Q: The target is a bacterial protein, putative succinyl-CoA:3-ketoacid coenzyme A transferase subunit B.

Target sequence: MIRAKKVNLTILGAMEVSENGDIANWKIPGKMVKGMGGAMDLVASADNIIVAMQHVNKAGESKLLPACTLPLTGVRCVKKIVTELAVLDVLPEGGFKLLERVPGVSVEEIKAATAGKLIIEGEIPEMVF

Starting minibinder: PPFHITVDFRKVRKRDADRVFENVMGGVARFFYEQDPSPETPRLVALMRRVVRRVLDVAMAND

Predicted complex (target, then binder):
């Protein structure tokens, strides 16, 4: 009965996430590695890493990328991303799978805002709150 | 202060759900206001509260 798995969930902010699940979540290199021992340990061991982040920067450029441009905090560890536009999964084989769109946001807007590989399968529902 | 929040739902009961949610959103909001601010930050935080709430509710219901 207790086979029902309790969820170990880590929620991080991020500056960048790549389509392969890499994350860069701070601007000061090395700080997350040594001063954030819990964060690095959790990234290495967590089953479910969810990133809450802005989809685009102030210039309108995507923060969901083919590859990160900032130093990495974690490698191939992000499973789910929540942005002001969408909810997405990072697939094990790579790519951002679009799961839901924020109310009022079109699939076309999300396509335009996503620089990494975006995977759309079927009709994408609006989130229900 | 760190901007990450880790929740181990193996130790969280449903009656603690609101407190867990507010702790998570405290970290997320701090990230948006301090590390990645924009003119849209207040609206983004309000929207993200709704989105994160749903994600946490689903996570707590599934296992």
């Amino acid at each position: 009965m207790i086979r029902a798995k309790k969820v170990n969930l880590t929620i991080l902010g991020a500056m960048e996430v790549s389509e392969n699940g890499d994350i860069a979540n701070w601007k000061i290199p090395g700080k997350m590695v040594k001063g954030m021992g819990g964060a690095m340990d959790l990234v290495a061991s967590a089953d479910n890493i969810i990133v809450a982040m802005q989809h685009v920067n102030k210039a309108g450029e995507s923060k969901l990328l083919p590859a990160c441009t900032l130093p990495l905090t974690g490698v191939r560890c992000v499973k789910k991303i929540v942005t002001e536009l969408a909810v997405l999964d990072v697939l094990p084989e790579g790519g951002f799978k679009l799961l839901e769109r924020v109310p009022g946001v079109s699939v076309e807007e999300i396509k335009a805002a996503t620089a990494g590989k975006l995977i759309i399968e079927g009709e994408i529902p609006e989130m229900v709150f | 202060p760190p901007f990450h929040i880790t929740v181990d739902f193996r130790k969280v009961r449903k009656r603690d759900a609101d407190r867990v949610f507010e702790n998570v959103m405290g970290g997320v909001a701090r990230f948006f206001y301090e590390q990645d601010p924009s003119p849209e930050t207040p609206r983004l935080v309000a929207l993200m509260r709704r989105v994160v709430r749903r994600v946490l509710d689903v996570a707590m219901a599934n296992d």

None of these binders has been made or tested; all structures and binding effects are predictions.

Is binding impaired by the binder mutations D8K/R54L?

A: Yes, it is predicted to be impaired. D8, on the binder's strand, only grazes target V7 and N8, while R54, on helix 2, forms a salt bridge with target E100. Leucine cannot keep that charge pair, which may explain the loss, but the variant has no reliable modelled placement and neither mutation is isolated. The starting sequence remains the working design.

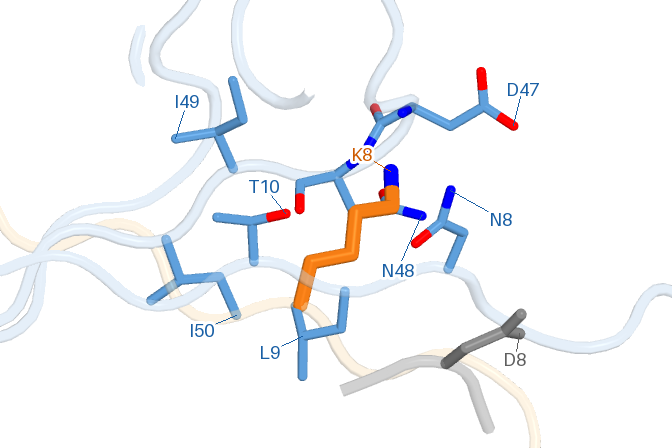
D8K, laid onto the earlier pose, near target N8, L9 and T10, with the old side chain gray, the new one orange and target residues blue. Dashes in these pictures mark polar contacts in a single prediction; the description keeps to bonds found in a majority of the models.

Q: Is F3W harmful or helpful to the complex with the target?

A: Harmful, by prediction, so it is dropped. F3 sits in the loop before the binder's strand and rests against target G13. Tryptophan's larger ring may not fit there, though the modelled complex is too uncertain to show its contacts.

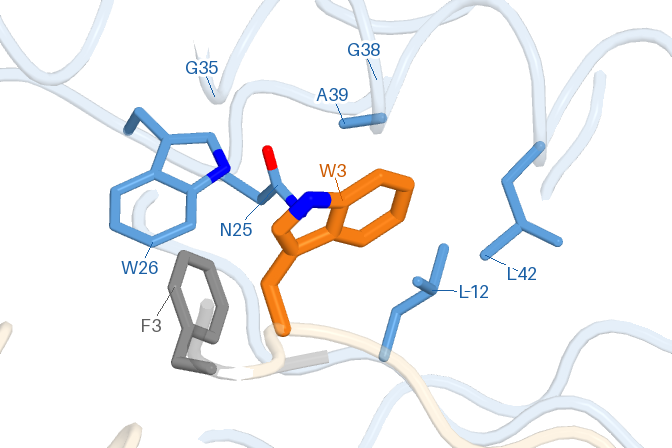
F3W with nearby target residues, including L12, N25 and W26.

Q: Can L44N be regarded as beneficial for engagement of the target?

A: No, it is predicted to be detrimental. L44, on binder helix 2, lies against target Q54 and E84. With asparagine, the binder finds no dependable position. The polar amide is probably a poor substitute for leucine's nonpolar surface, and L44 stays.

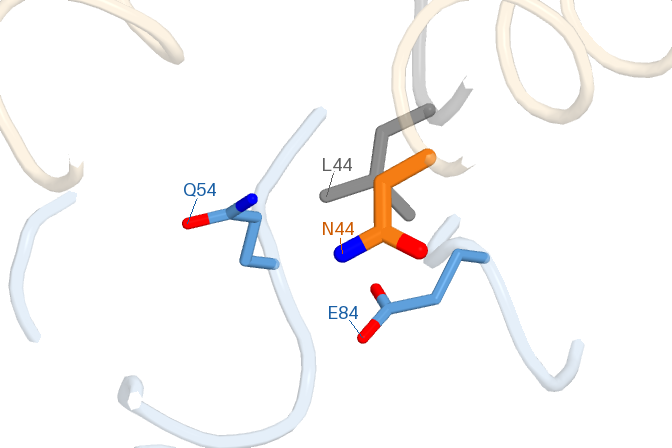
L44N beside target Q54 and E84.

Q: Explain what F3L does to binding.

A: It greatly enhances predicted binding. Where phenylalanine meets only target G13, leucine nestles against I11, L12 and G13, and its backbone hydrogen-bonds to that of G13. A smaller, branched side chain seems to let the main chain come close enough to pair.

Elsewhere, binder F9 gains contact with target N8 and binder V28 with target I11, while binder R10 shifts from target K6 to V7. The F3L variant becomes the working design.

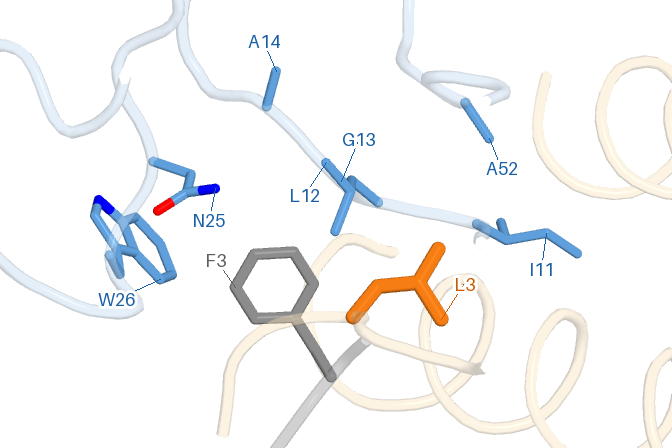
F3L among target residues including I11, L12 and G13.

Q: In which direction does E40P push binding?

A: Sharply downward in the prediction, so E40 is kept. This helix 2 glutamate lies against target E84, whereas proline makes no lasting contact. Binder S38 loses a hydrogen bond to target Q54, and binder F9 and R10 lose target N8 and V7, although binder V52 reaches target L9. Changes so widespread suggest that proline's rigid backbone alters how the binder sits.

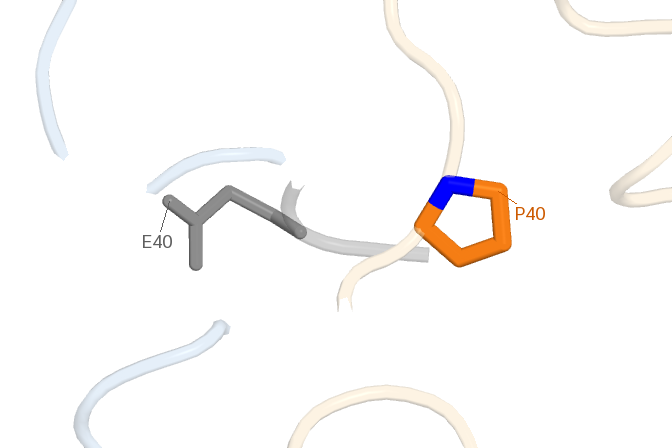
E40P, with the old binder laid onto the new pose.

Q: Is binding impaired by R50V/L56F?

A: Not at all; predicted binding is enhanced. Both positions are on helix 2. Valine keeps arginine's contacts with target M127 and F129 but gives up a hydrogen bond to the V128 backbone. L56 has no steady partner, while F56 reaches target L9, which binder V7 now also touches. Better hydrophobic cover of L9 is a plausible reason, but neither mutation can be credited alone. Both join F3L in the working design.

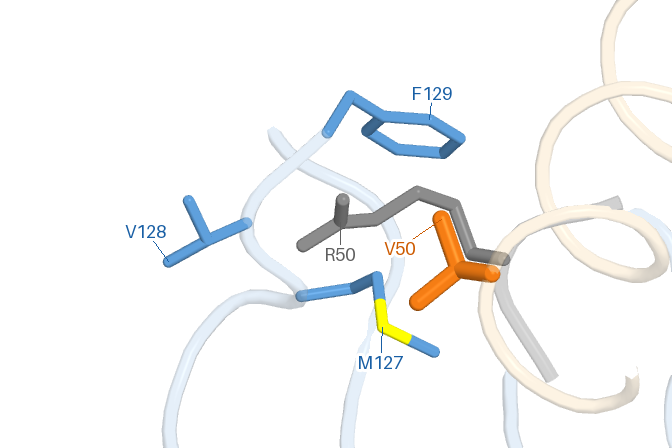
R50V beside target M127, V128 and F129.

Q: Is L3Y harmful or helpful to the complex?

A: Very harmful, as modelled. Tyrosine retains the backbone hydrogen bond with target G13 but loses leucine's close fit against I11, L12 and G13. Binder V7 and F9 also lose packing against target L9 and N8, and binder D36 loses its hydrogen bond to target Q54. Like phenylalanine and tryptophan, tyrosine appears too bulky or flat for this spot. L3 stays.

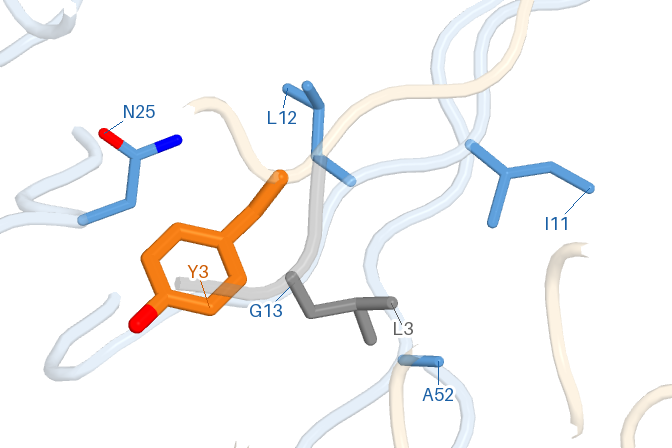
L3Y with target I11, L12, G13, N25 and A52.

Q: Can I5Y/V24Y be regarded as beneficial for engaging the target?

A: No, the pair is predicted to be highly detrimental and is set aside. Strand position 5 keeps its backbone bond with target I11. On helix 1, V24 hardly reaches I11, while Y24 contacts target L9 and I11 and hydrogen-bonds to the I11 backbone.

Despite this and other gains, binder V28, D36 and L44 lose their respective links to target I11, Q54 and E84. The added bulk may displace established contacts, though either tyrosine could be responsible.

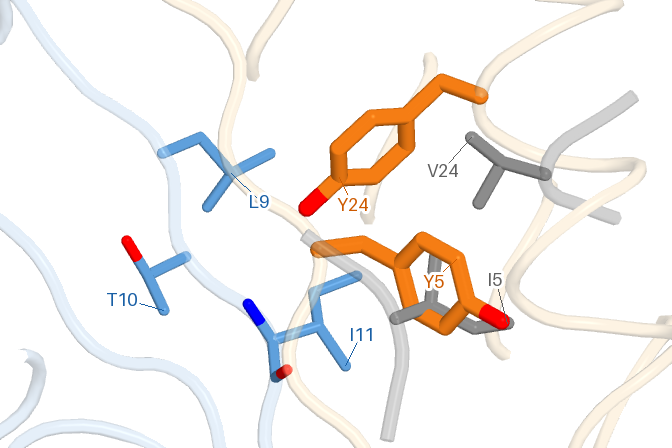
I5Y/V24Y beside target L9, T10 and I11.

Q: Explain what A46M does to binding.

A: It leaves predicted binding essentially unchanged. Alanine at this helix 2 position already touches target F129, and the longer methionine finds no additional partner. The working design keeps A46.

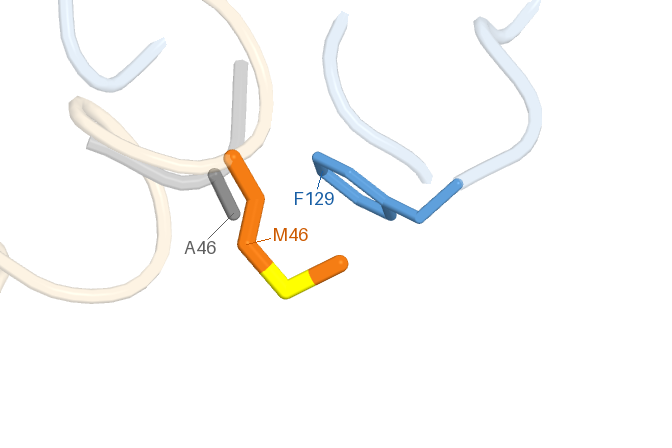
A46M beside target F129.

Q: In which direction does I5T push binding?

A: Downward, according to the prediction, so I5 is retained. The strand's backbone bond to target I11 survives, but binder V7 no longer packs against target L9. Threonine branches like isoleucine yet is smaller and polar, so it may give the neighboring hydrophobic contacts less support.

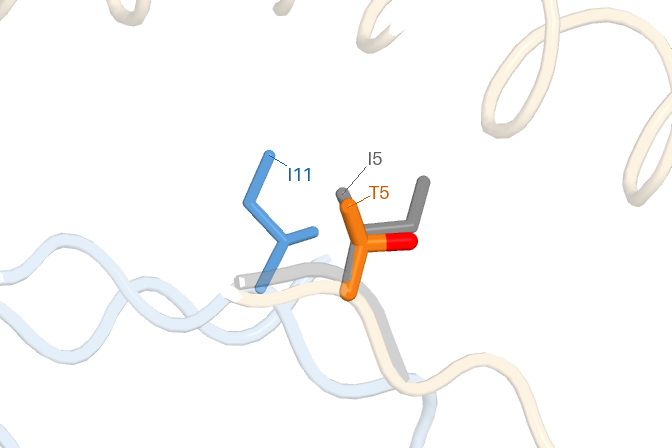
I5T beside target I11.

Q: Is binding impaired by H4Y?

A: No, it is predicted to be preserved. On the binder's strand, histidine leans on target L12, and tyrosine spans both T10 and L12. Meanwhile binder F56 loses target L9, so the gain and loss may cancel. The mutation is not carried forward.

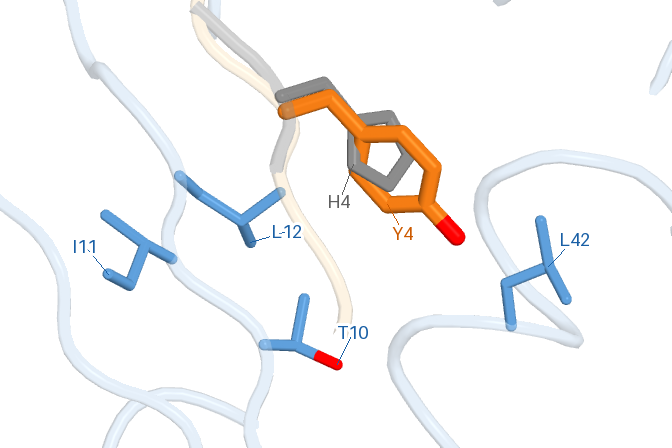
H4Y with target T10, I11, L12 and L42.

Q: Is L44Y harmful or helpful to the complex?

A: The prediction is that it is severely harmful. In the working design, L44 fits against target M53, V82, T83 and E84. Tyrosine trades E84 for A52 and hydrogen-bonds to the backbones of M53 and V82. However, binder V28, D36 and M48 lose their links to target I11, Q54 and I50. The ring probably wedges in at the expense of its neighbors, so L44 stays.

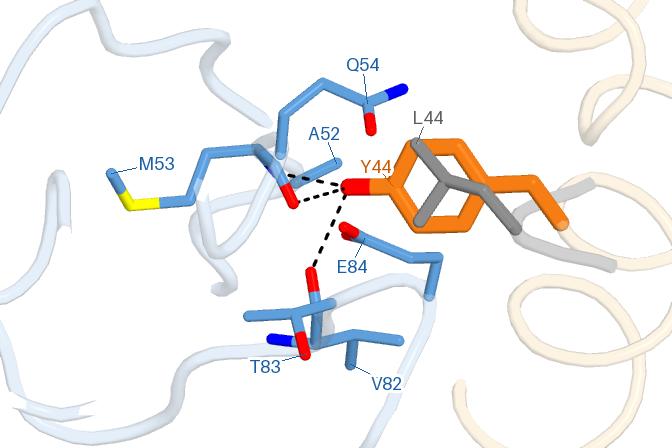
L44Y among target A52, M53, Q54, V82, T83 and E84.

Q: Can A46R be regarded as beneficial for target engagement?

A: No, its computed effect is inconsequential, and it is not adopted. Arginine touches target F129 just as alanine and methionine do, which suggests that this position tolerates both length and positive charge without profiting from them.

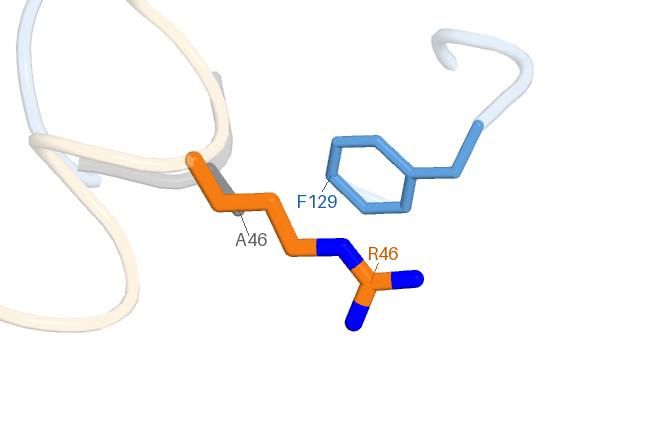
A46R beside target F129.

Q: Explain what S38T/L44G does to binding.

A: It impairs modelled binding, and neither mutation is kept. In the loop before helix 2, S38 skims target Q54, and threonine skims both Q54 and K58. Glycine reduces L44's broad contact to a light touch on target T83 and E84.

Binder D36 gains a salt bridge with target K58 and binder F31 reaches target G13, but binder L3 and V7 lose packing. The gap left by leucine is a likely cause, although T38 may contribute.

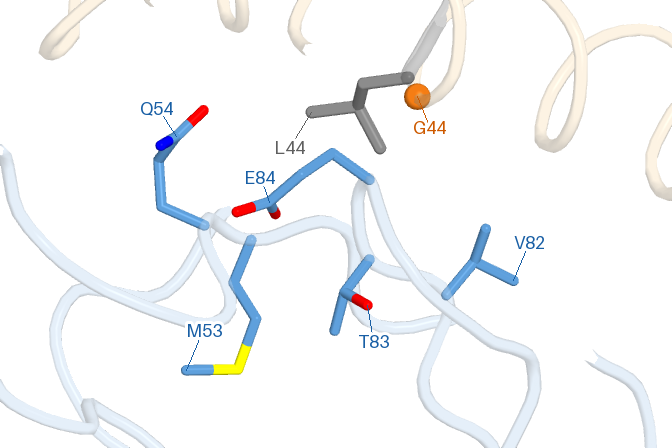
L44G with target M53, Q54, V82, T83 and E84.

Q: In which direction does I5H push binding?

A: Predicted binding goes down. Histidine preserves the backbone bond to target I11, but binder V7 and L47 lose their packing against target L9 and V87. As with threonine, the losses appear at other positions, suggesting that nonpolar isoleucine helps seat the strand. I5 remains.

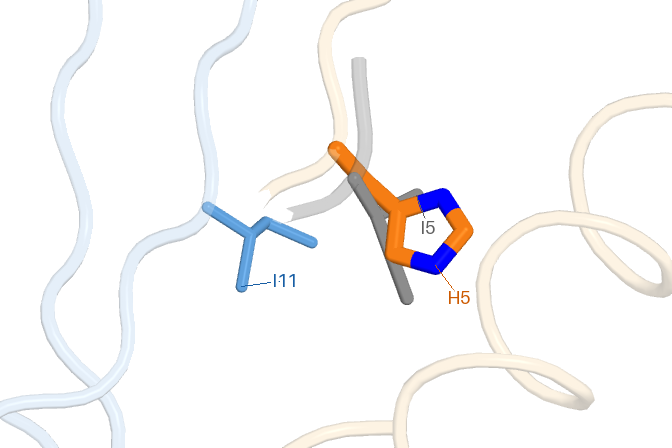
I5H beside target I11.

Q: Is binding impaired by V7Y in the binder?

A: Yes, heavily so in the prediction. This strand valine both packs against target L9 and pairs with its backbone, while tyrosine keeps only the pairing. Binder V55 also loses target L9, binder D36 loses its bond to target Q54, and binder L47 shifts from target V87 to E84. The ring seems too large for the cluster around L9, so valine stays.

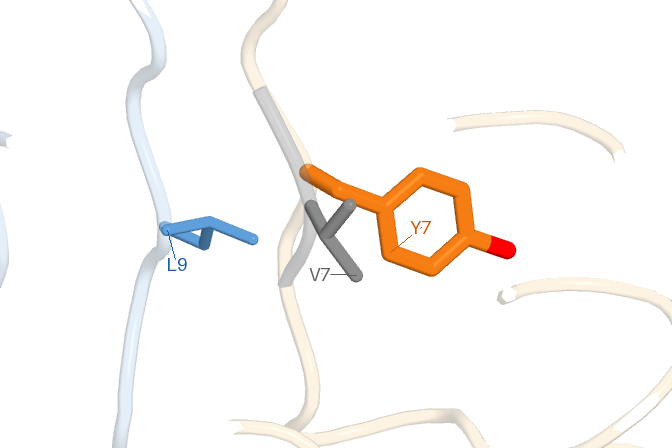
V7Y beside target L9, with the old binder laid onto the new pose.

Q: Is L44P harmful or helpful to the complex?

A: It is expected to be very harmful and is discarded. Of leucine's target partners M53, V82, T83 and E84, proline keeps only E84, and binder L3, D36 and E40 lose interactions too. Proline offers less surface and lacks the backbone NH used in helical hydrogen bonds, so it may also distort helix 2.

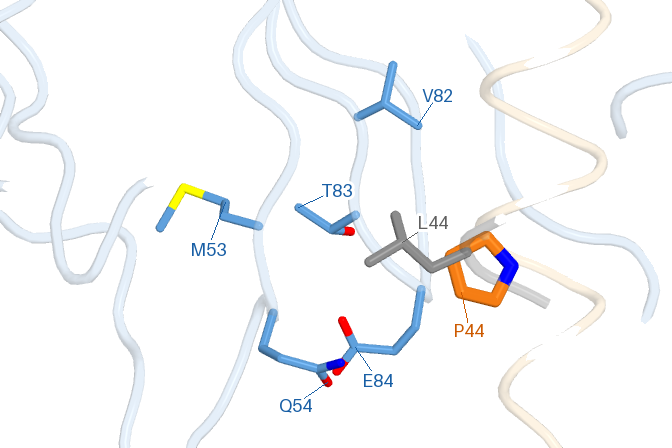
L44P with target M53, Q54, V82, T83 and E84.

Q: Can R10L be regarded as beneficial for engaging the target?

A: No, it makes little predicted difference. In the loop after the binder's strand, arginine only brushes target V7, and leucine settles against it. Binder R43 and F56 lose target V102 and L9, perhaps offsetting that gain. The working design keeps R10.

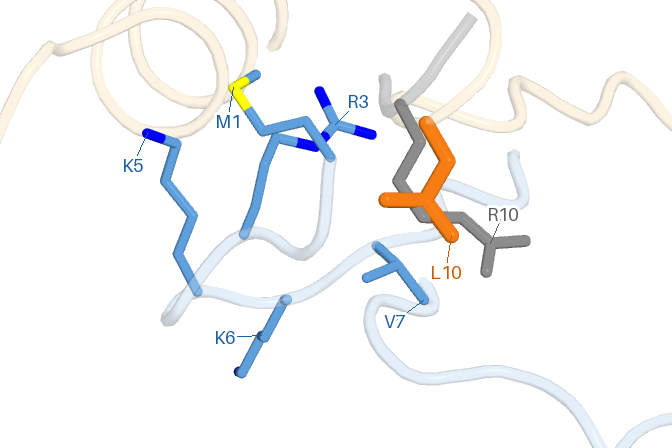
R10L near target M1, R3, K5, K6 and V7.

Q: Explain what L47A does to binding.

A: It enhances predicted binding and enters the working design. On helix 2, leucine contacts target V82, V87, V102, M127 and F129, while alanine keeps just M127 and F129. The contacts do not explain the improvement. A smaller side chain might let the helix settle more comfortably, and alanine suits helices well, but that is conjecture.

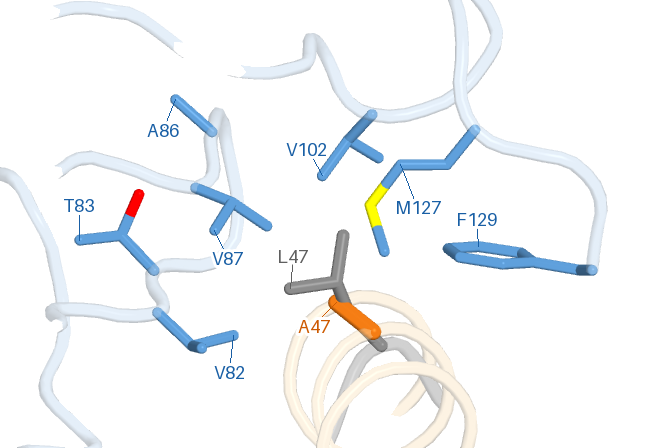
L47A among target residues including V82, V87, V102, M127 and F129.

Q: Which variant ranks best overall?

A: The one carrying F3L/L47A/R50V/L56F. Its interface is modelled with confidence, and its predicted binding is far better than that of the starting design.

Its sequence: PPLHITVDFRKVRKRDADRVFENVMGGVARFFYEQDPSPETPRLVAAMRVVVRRVFDVAMAND

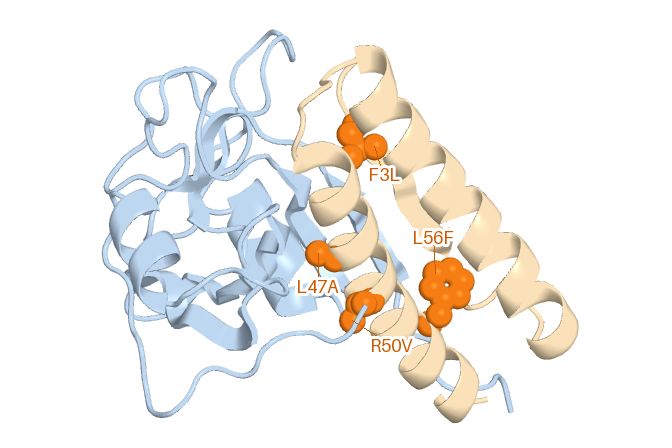
The whole final complex, with the target pale blue, the binder pale orange and the side chains of F3L/L47A/R50V/L56F as orange spheres.

Q: What does this target want from a binder?

A: The predictions favor backbone pairing of binder positions 3, 5 and 7 with target G13, I11 and L9, supported by branched, nonpolar side chains. Leucine at 3 outranks every aromatic tried, isoleucine at 5 beats threonine and histidine, and valine at 7 beats tyrosine.

On helix 2, they favor leucine at 44, against target V82, T83 and E84, and a small alanine at 47, against target M127 and F129. Binder V50 and F56 are favored as a pair, the first by target M127 and F129 and the second on target L9. Binder R54's salt bridge to target E100 looks worth keeping, though no variant isolates it. Positions 4, 10 and 46 accept the substitutions tried with little effect.

The predictions disfavor proline at 40 or 44, aromatic rings at 3, 7 or 44, and polar asparagine at 44. Glycine at 44 and tyrosines at 5 and 24 are suspect too, though they appear only in double mutants. Even a side chain that adds hydrogen bonds can lower predicted binding, so each mutation is best judged by the fit of the whole interface.